# Fitting a minibinder to an ASCH domain

A tryptophan lies in a surface loop of the target, an ASCH domain-containing protein from Pseudomonadota, followed by a leucine, two prolines and a lysine. A 93-residue minibinder was modelled against this loop and altered in steps, each applied to the running best. Nothing was measured: the structures were predicted, and every effect on binding was computed from them.

Target sequence: MSRFALSIVKPAVDDILSGTKQVEIRSWLPPKIPMRDLVLVQNTIFLRQDGQEDPNGIALAVVDIVGVHDWTPEIARAQGKQWSAGYVCWELANVRAIDPPAPCVAKRGIYAVELLQDPVA

Starting binder: PPPPPTPAEQADFRRRLRAIAEEPDGATAVRQFAALVAELGKDRVRALFRREPRAARMRVMRAFLEKFNGDPPLDLLYFIASLNADEDDPEYQ

Backbone model:
Amino acid sequence: MSRFALSIVKPAVDDILSGTKQVEIRSWLPPKIPMRDLVLVQNTIFLRQDGQEDPNGIALAVVDIVGVHDWTPEIARAQGKQWSAGYVCWELANVRAIDPPAPCVAKRGIYAVELLQDPVA
Amino acid sequence: PPPPPTPAEQADFRRRLRAIAEEPDGATAVRQFAALVAELGKDRVRALFRREPRAARMRVMRAFLEKFNGDPPLDLLYFIASLNADEDDPEYQ
Repeated sequence: MSRFALSIVKPAVDDILSGTKQVEIRSWLPPKIPMRDLVLVQNTIFLRQDGQEDPNGIALAVVDIVGVHDWTPEIARAQGKQWSAGYVCWELANVRAIDPPAPCVAKRGIYAVELLQDPVA
Repeated sequence: PPPPPTPAEQADFRRRLRAIAEEPDGATAVRQFAALVAELGKDRVRALFRREPRAARMRVMRAFLEKFNGDPPLDLLYFIASLNADEDDPEYQ
């Protein structure tokens, strides 16, 4: 089954699953809102260049992106992060674990993955 | 690799992209963008778009989010994702 996926460097997807992380901060926008059934692939390195991949990705969760709002200095301060202009918060909802987690190659941006089992238990 | 865009080509692209972003009818804007992609090709549009300033790229993408409240064709959606998500460190904080 082909699905949209997003890579996030560890431990961010673990934090999303635990509920301690409720937004994903990016300098770019999801291609649509709502974006339903987005697979989150947790990987090990930041993918900084076109075509760069991380073979150690693990599809851990499925989420919906239900909105965006600006990542403000006030929000950054509340998160204990240094603020920088040009970022938005992607609003995460309906977080569901993939069980068992599925290995996959992590890629930049939003990409297609083929999952052997339905995500969500 | 294809030759880099010329300044005239870039200026024309910027003008056309702005017209699409300012189009009040979302279905028309989607068709105009799809037609632009079909005319220039995906690789050329990507090259032209990435040379635009970040603020301009973000403004266009916000306009597209407001207009694409339906389900665009999957191929177009994949392409928009590839344009929008490219180069920035996603967790660089």

At the start, binder helix 4 lay over target Leu29, and helix 5 covered target Phe4 and Pro31. The binder's acidic C-terminal tail began beside the tryptophan, target Trp28.

## The helices and the base of the tail

The first step, R50L/Y78A, replaced binder Arg50, which formed a salt bridge with target Asp50, and binder Tyr78, which rested against target Phe4 and Ala112. The pair was predicted to impair binding and was dropped. The model could not place the variant reliably, and either the lost charge pair or the lost ring might have been responsible.

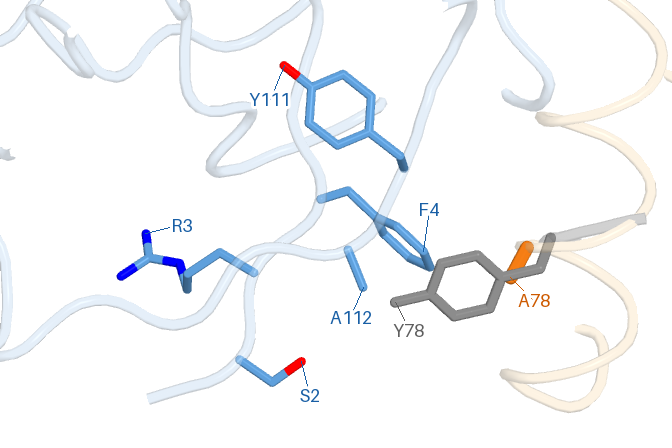
Y78A beside target Phe4 and Ala112, with the old side chain in gray, the new in orange and target residues in blue. Each close-up shows one of several predicted models, with close polar atoms joined by dashes; only those that persist from model to model count as bonds in the text.

In P2L/A85G, binder Pro2 had no consistent partner, while Ala85 leaned on target Trp28. Predicted binding was essentially unchanged, so the starting design remained the running best. Gly85 made a backbone hydrogen bond to target Trp28, but binder Asp86 lost one to target Arg108, perhaps an even exchange.

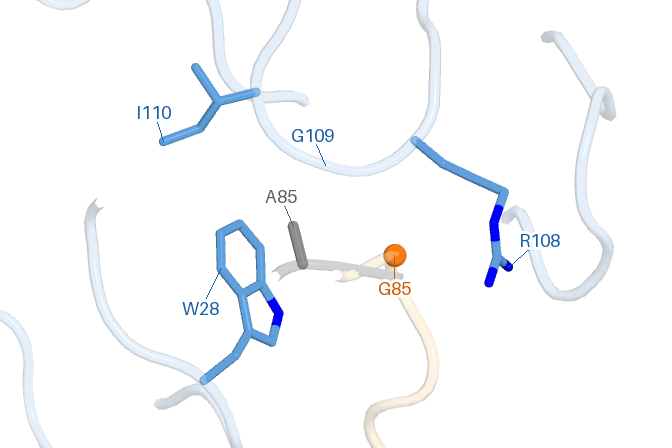
A85G among target Trp28, Arg108, Gly109 and Ile110.

R62Y/Y78F removed the hydroxyl of binder Tyr78 and replaced Arg62, which touched target Leu29 and paired with target Asp70. By the model, the variant was about as likely to bind, and it was not kept. Tyr62 still met target Leu29, and Phe78 spread over target Phe4, Ile110, Tyr111 and Ala112. Neither the salt bridge nor the hydroxyl appeared essential.

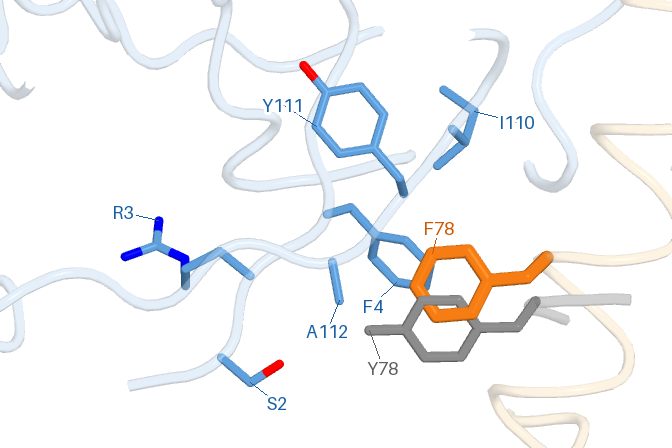
Y78F with target Phe4, Ile110, Tyr111 and Ala112.

M58F/Y92N altered binder Met58, seated on target Leu29, and Tyr92, which grazed target Arg48 and Tyr87. Expected binding stayed level, and the pair was set aside. Phe58 also reached target Val88, but binder Arg62 slipped off target Leu29, possibly offsetting the gain.

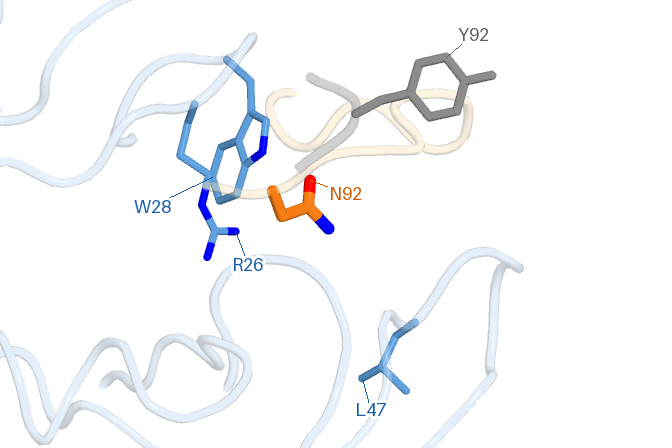
Y92N with target Arg26, Trp28 and Leu47, the old binder overlaid on the new pose.

Next came L65R/E87Q. Binder Leu65 nestled among target Leu29, Lys32 and Ile33, whereas Glu87 only brushed target Arg48 and Arg108. The variant was expected to be a weaker binder and was discarded. No dependable pose emerged, although an arginine would plausibly be ill suited to a nonpolar patch bordered by a lysine.

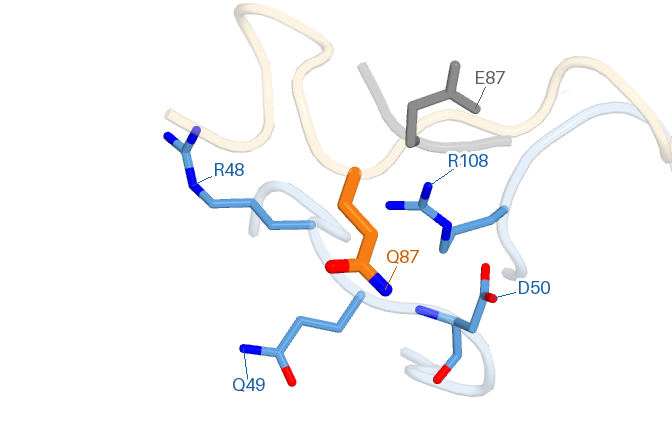
E87Q near target Arg48 and Arg108, the variant overlaid on the earlier pose.

A85G/E87D shortened both binder Ala85, on target Trp28, and the loosely engaged Glu87. This was predicted to improve binding and became the running best. Asp87 formed a salt bridge with target Arg26, lay against target Phe46 and hydrogen-bonded to the backbone of target Leu47. Since A85G had made little difference alongside P2L, the aspartate was the likelier cause, its shorter reach apparently suiting this niche, though the flexible glycine may have helped.

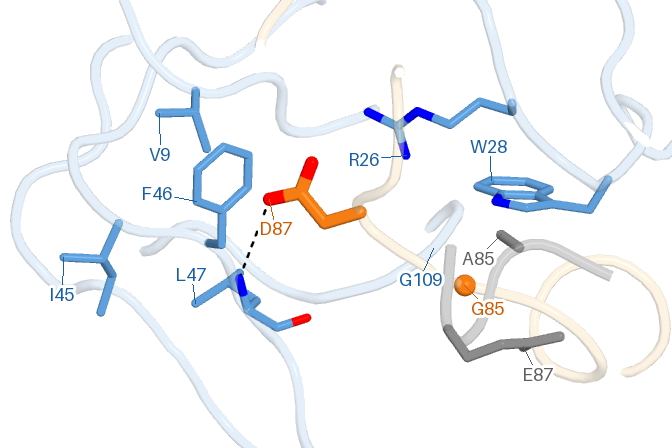
A85G/E87D with target Arg26, Trp28, Phe46 and Leu47, the old binder overlaid on the new pose.

## Around the tryptophan loop

M58E/N84L changed binder Met58, now touching target Ser27, Leu29 and Val88, and Asn84, which lay against target Trp28. The model rated the variant far less likely to bind, and it was rejected. Its placement was uncertain. Burying a carboxylate against leucine and valine would be costly, but a contribution from Leu84 could not be excluded.

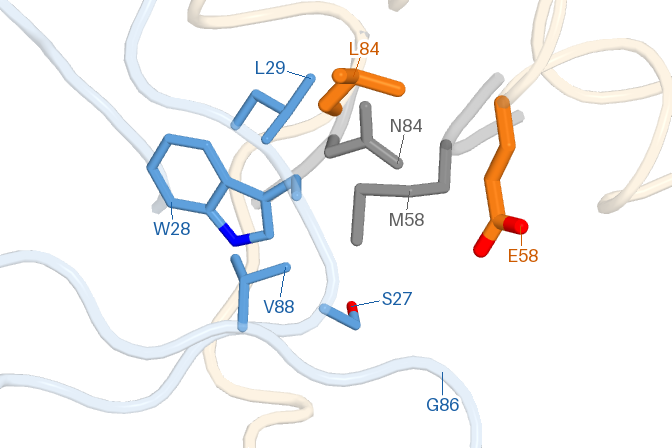
M58E/N84L with target Ser27, Trp28, Leu29 and Val88.

L65F/D87Y put rings in place of binder Leu65, beside target Leu29 and Ile33, and Asp87, the partner of target Arg26. A much weaker binder was expected, so the running best stood. The model found no convincing arrangement. Tyrosine could not have kept the salt bridge, and either ring may have crowded its site.

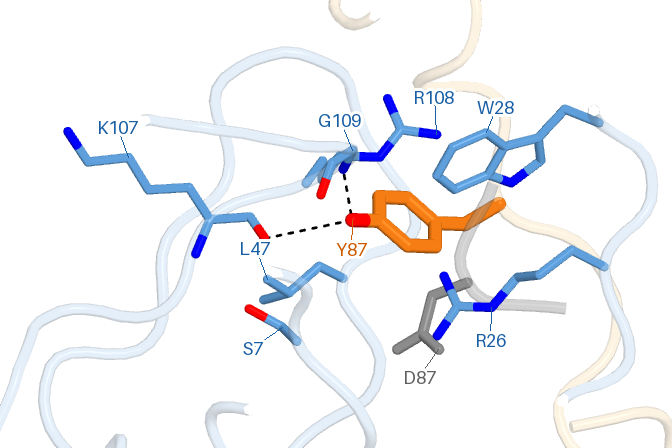
D87Y among target Arg26, Trp28, Leu47 and Arg108.

## The tail and helix 5

In F79V/E91P, binder Phe79 made no lasting contact, while Glu91 by now paired with target Lys21 and touched target Gln79. The variant was more likely to bind, by the model, and both substitutions were carried forward. Pro91 made a main-chain hydrogen bond with target Gln82, and the backbone of binder Gly85 bonded to target Arg108. Proline restricts backbone rotation and may have steadied the tail, although its effect was not separated from that of Val79.

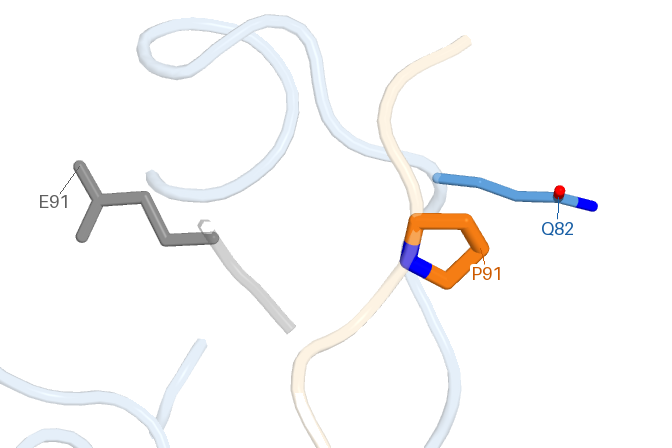
E91P beside target Gln82, the old binder overlaid on the new pose.

I80F/D88I replaced binder Ile80, which sat on target Pro31, and Asp88, which hydrogen-bonded to target Ser27 and touched target Tyr87. Binding was predicted to suffer, and neither was kept. Phe80 scarcely reached target Pro31, Ile88 moved to target Arg48, and binder Asp87 lost its hold on target Phe46 and Leu47. The hydrogen bonds of Asp88 had probably helped to position its neighbour.

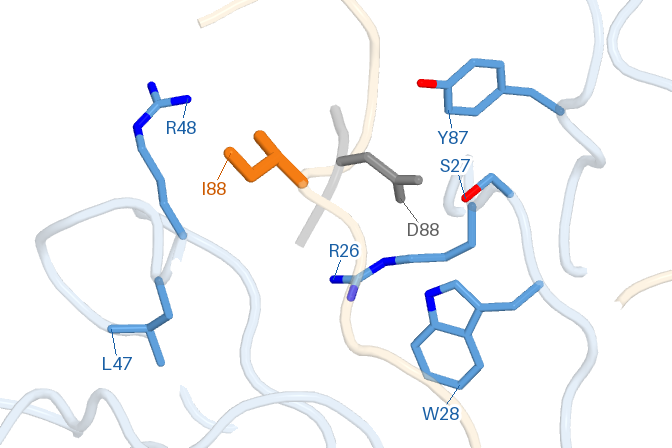
D88I with target Ser27, Leu47, Arg48 and Tyr87.

## The face over Leu29, Pro31 and Phe4 of the target

R62I/L77G involved binder Arg62, on target Leu29, and Leu77, which spanned target Phe4, Pro31 and Lys32. The step was predicted to impair binding severely and was abandoned. No trustworthy pose was obtained. Position 62 had earlier accepted tyrosine, so suspicion fell on Gly77, which offered no side chain for packing and could have destabilized helix 5.

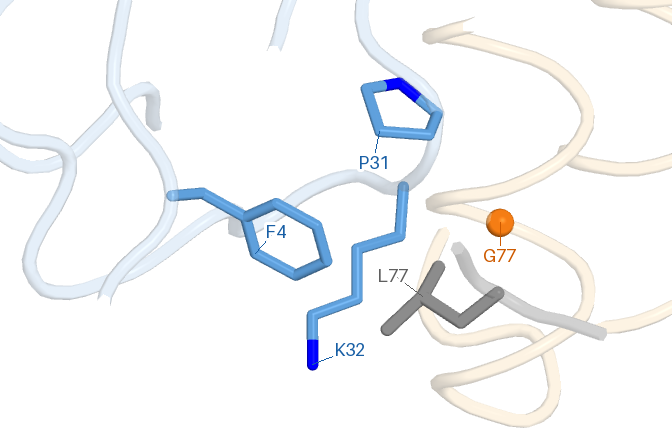
L77G with target Phe4, Pro31 and Lys32, the variant overlaid on the earlier pose.

V30A/M58F changed binder Val30, which had no regular target partner, and Met58, by then against target Ser27, Trp28, Leu29 and Val88. Expected to be a stronger binder, the variant became the running best. Phe58 kept the same partners, while binder Met61 gained target Pro31, binder Pro72 met target Lys32, and binder Gly70 formed a main-chain hydrogen bond with target Ile33. The ring may have seated helix 4 more snugly. However, M58F/Y92N had been neutral, so any benefit seemed to depend on the accompanying substitution or the remodelled tail.

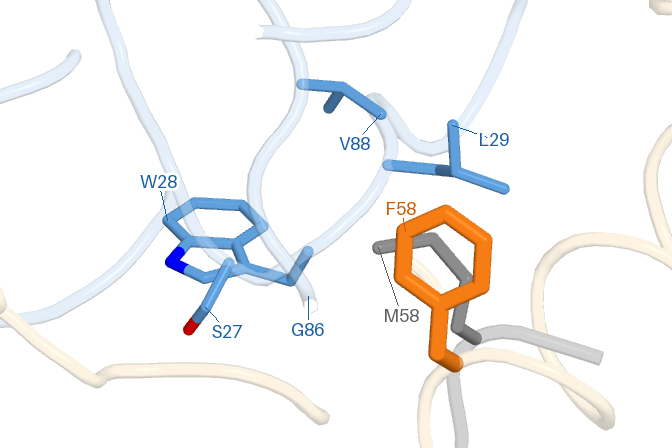
M58F against target Ser27, Trp28, Leu29 and Val88.

D71R/L77R replaced binder Asp71, salt-bridged to target Lys32, and Leu77, on target Phe4, Pro31 and Lys32. By the model, binding became far less likely, and the pair was dropped. The complex could not be placed with confidence. Both arginines would have brought positive charge near the target's lysine, and, as with glycine, the leucine's nonpolar fit was presumably lost.

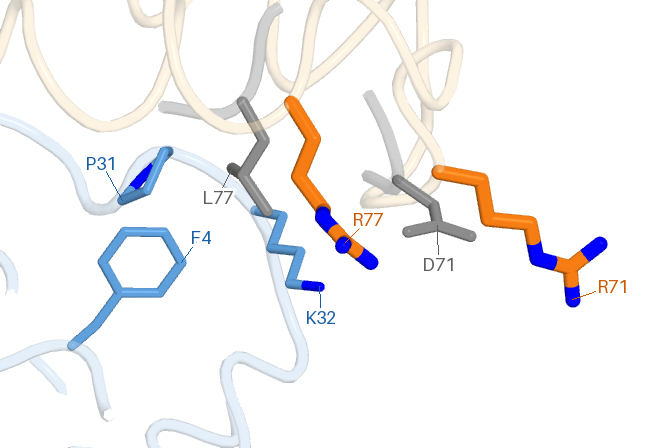
D71R/L77R with target Phe4, Pro31 and Lys32.

In K67L/Y78E, binder Lys67 lacked a stable contact, and Tyr78 now touched only target Phe4. The substitutions were predicted to improve binding, and both joined the running best. Glu78 still lay against target Phe4 and Leu67 found no steady partner, so the contacts did not explain the gain. Position 78 evidently needed no ring in this background.

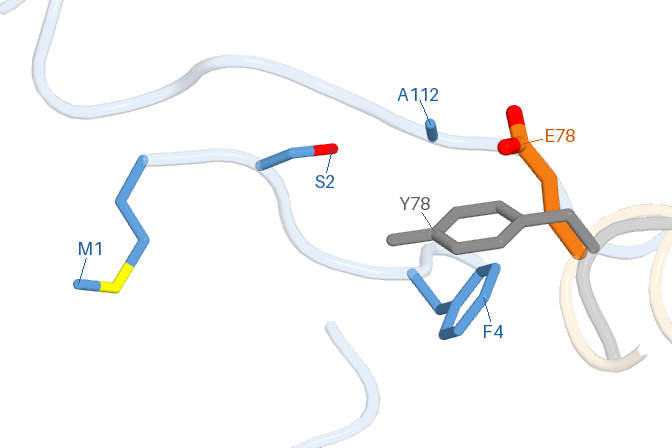
Y78E near target Met1, Ser2, Phe4 and Ala112.

## Helix 4 and the tail together

F58A/D87P removed the binder ring covering target Leu29 and Val88, along with the binder carboxylate paired with target Arg26. The variant was expected to be a far weaker binder and was rejected. The pose shifted: Ala58 held no steady contact, Pro87 lay against target Arg108, and binder Asp86 lost its backbone hydrogen bonds to target Arg26 and Trp28. Two anchors had probably been released at once.

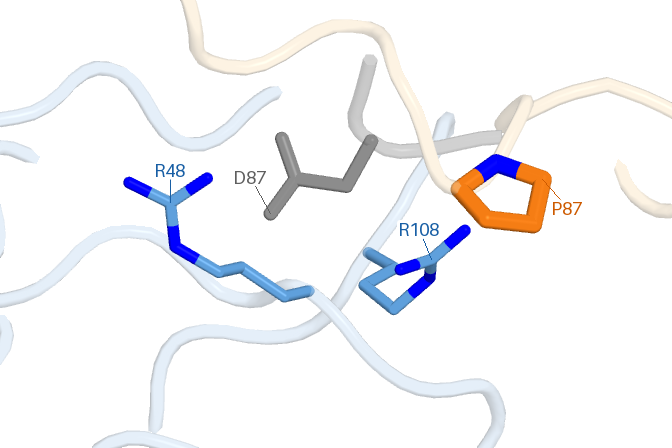
D87P with target Arg48 and Arg108, the old binder overlaid on the new pose.

F58Y/P91H added a hydroxyl to that same ring and replaced binder Pro91, bonded to the main chain of target Gln82. The model judged binding less likely, leaving the running best unchanged. Tyr58 retained target Leu29 and Val88 but lost Ser27 and Trp28. His91 merely skimmed target Lys81, and binder Tyr92 and Gln93 let go of target Lys81 and Gly80. The loosened tail fitted a stiffening role for proline, though the hydroxyl may also have cost something.

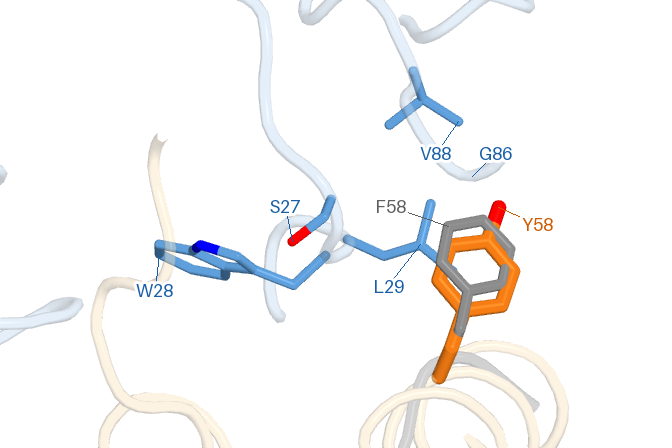
F58Y with target Ser27, Trp28, Leu29 and Val88.

R54W/D89F replaced binder Arg54, which touched target Ser27 and hydrogen-bonded to the backbone of target Ala85, and Asp89, salt-bridged to target Lys81. This was predicted to impair binding greatly and was not retained. Trp54 bonded to the backbone of target Ser27, and Phe89 settled against target Ile25, Trp71 and Lys81. Meanwhile, binder Met61 left target Pro31, and binder Asp86 lost its backbone bonds to target Arg26 and Trp28. The bulky rings apparently made their contacts at the expense of the surrounding fit.

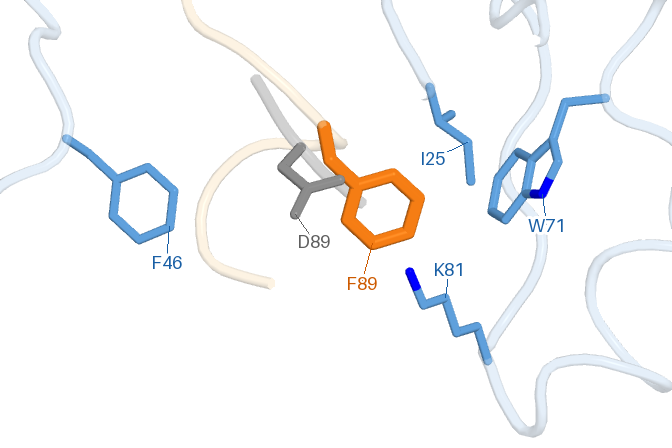
D89F among target Ile25, Phe46, Trp71 and Lys81.

## The whole interface

The overall best design was the one produced by K67L/Y78E. It carried V30A/M58F/K67L/Y78E/F79V/A85G/E87D/E91P and was expected to be a far stronger binder than the start, with a confidently modelled interface.

Final binder: PPPPPTPAEQADFRRRLRAIAEEPDGATAARQFAALVAELGKDRVRALFRREPRAARFRVMRAFLELFNGDPPLDLLEVIASLNGDDDDPPYQ

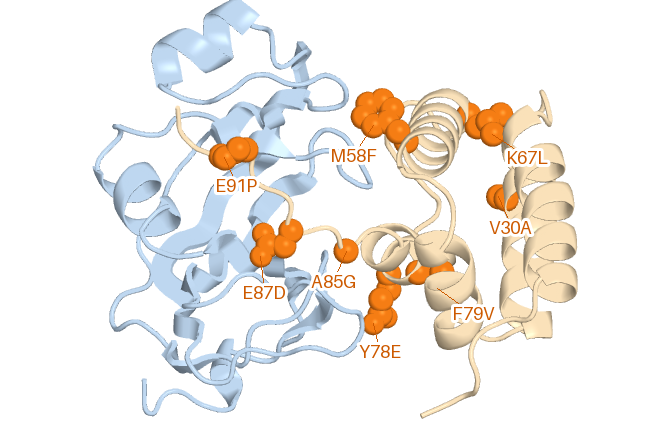
The final complex, with the target in pale blue, the binder in pale orange and side chains that differ from the start as orange spheres.

On the binder's helices, the predictions favored a closely fitted nonpolar face: Phe58 over target Trp28, Leu29 and Val88, Leu65 against target Leu29 and Ile33, and Leu77 and Ile80 around target Pro31. At its rim, the best design kept Arg50 opposite target Asp50, Arg54 near target Ser27 and Asp71 opposite target Lys32. Binder positions 62 and 78 appeared more tolerant.

In the binder's tail, the predictions favored short acidic side chains following Gly85. Asp86, Asp87, Asp88 and Asp89 met target Arg108, Arg26, Ser27 and Lys81, respectively, and Pro91 lay along the backbone of target Gln82. Because substitutions came in pairs, individual blame remained an inference, but the model disfavored variants that put charge at binder positions 58, 65 or 77, cut back the side chains at 58 or 77, enlarged those at 65 or 80, or traded the tail's aspartates for aromatic or nonpolar residues.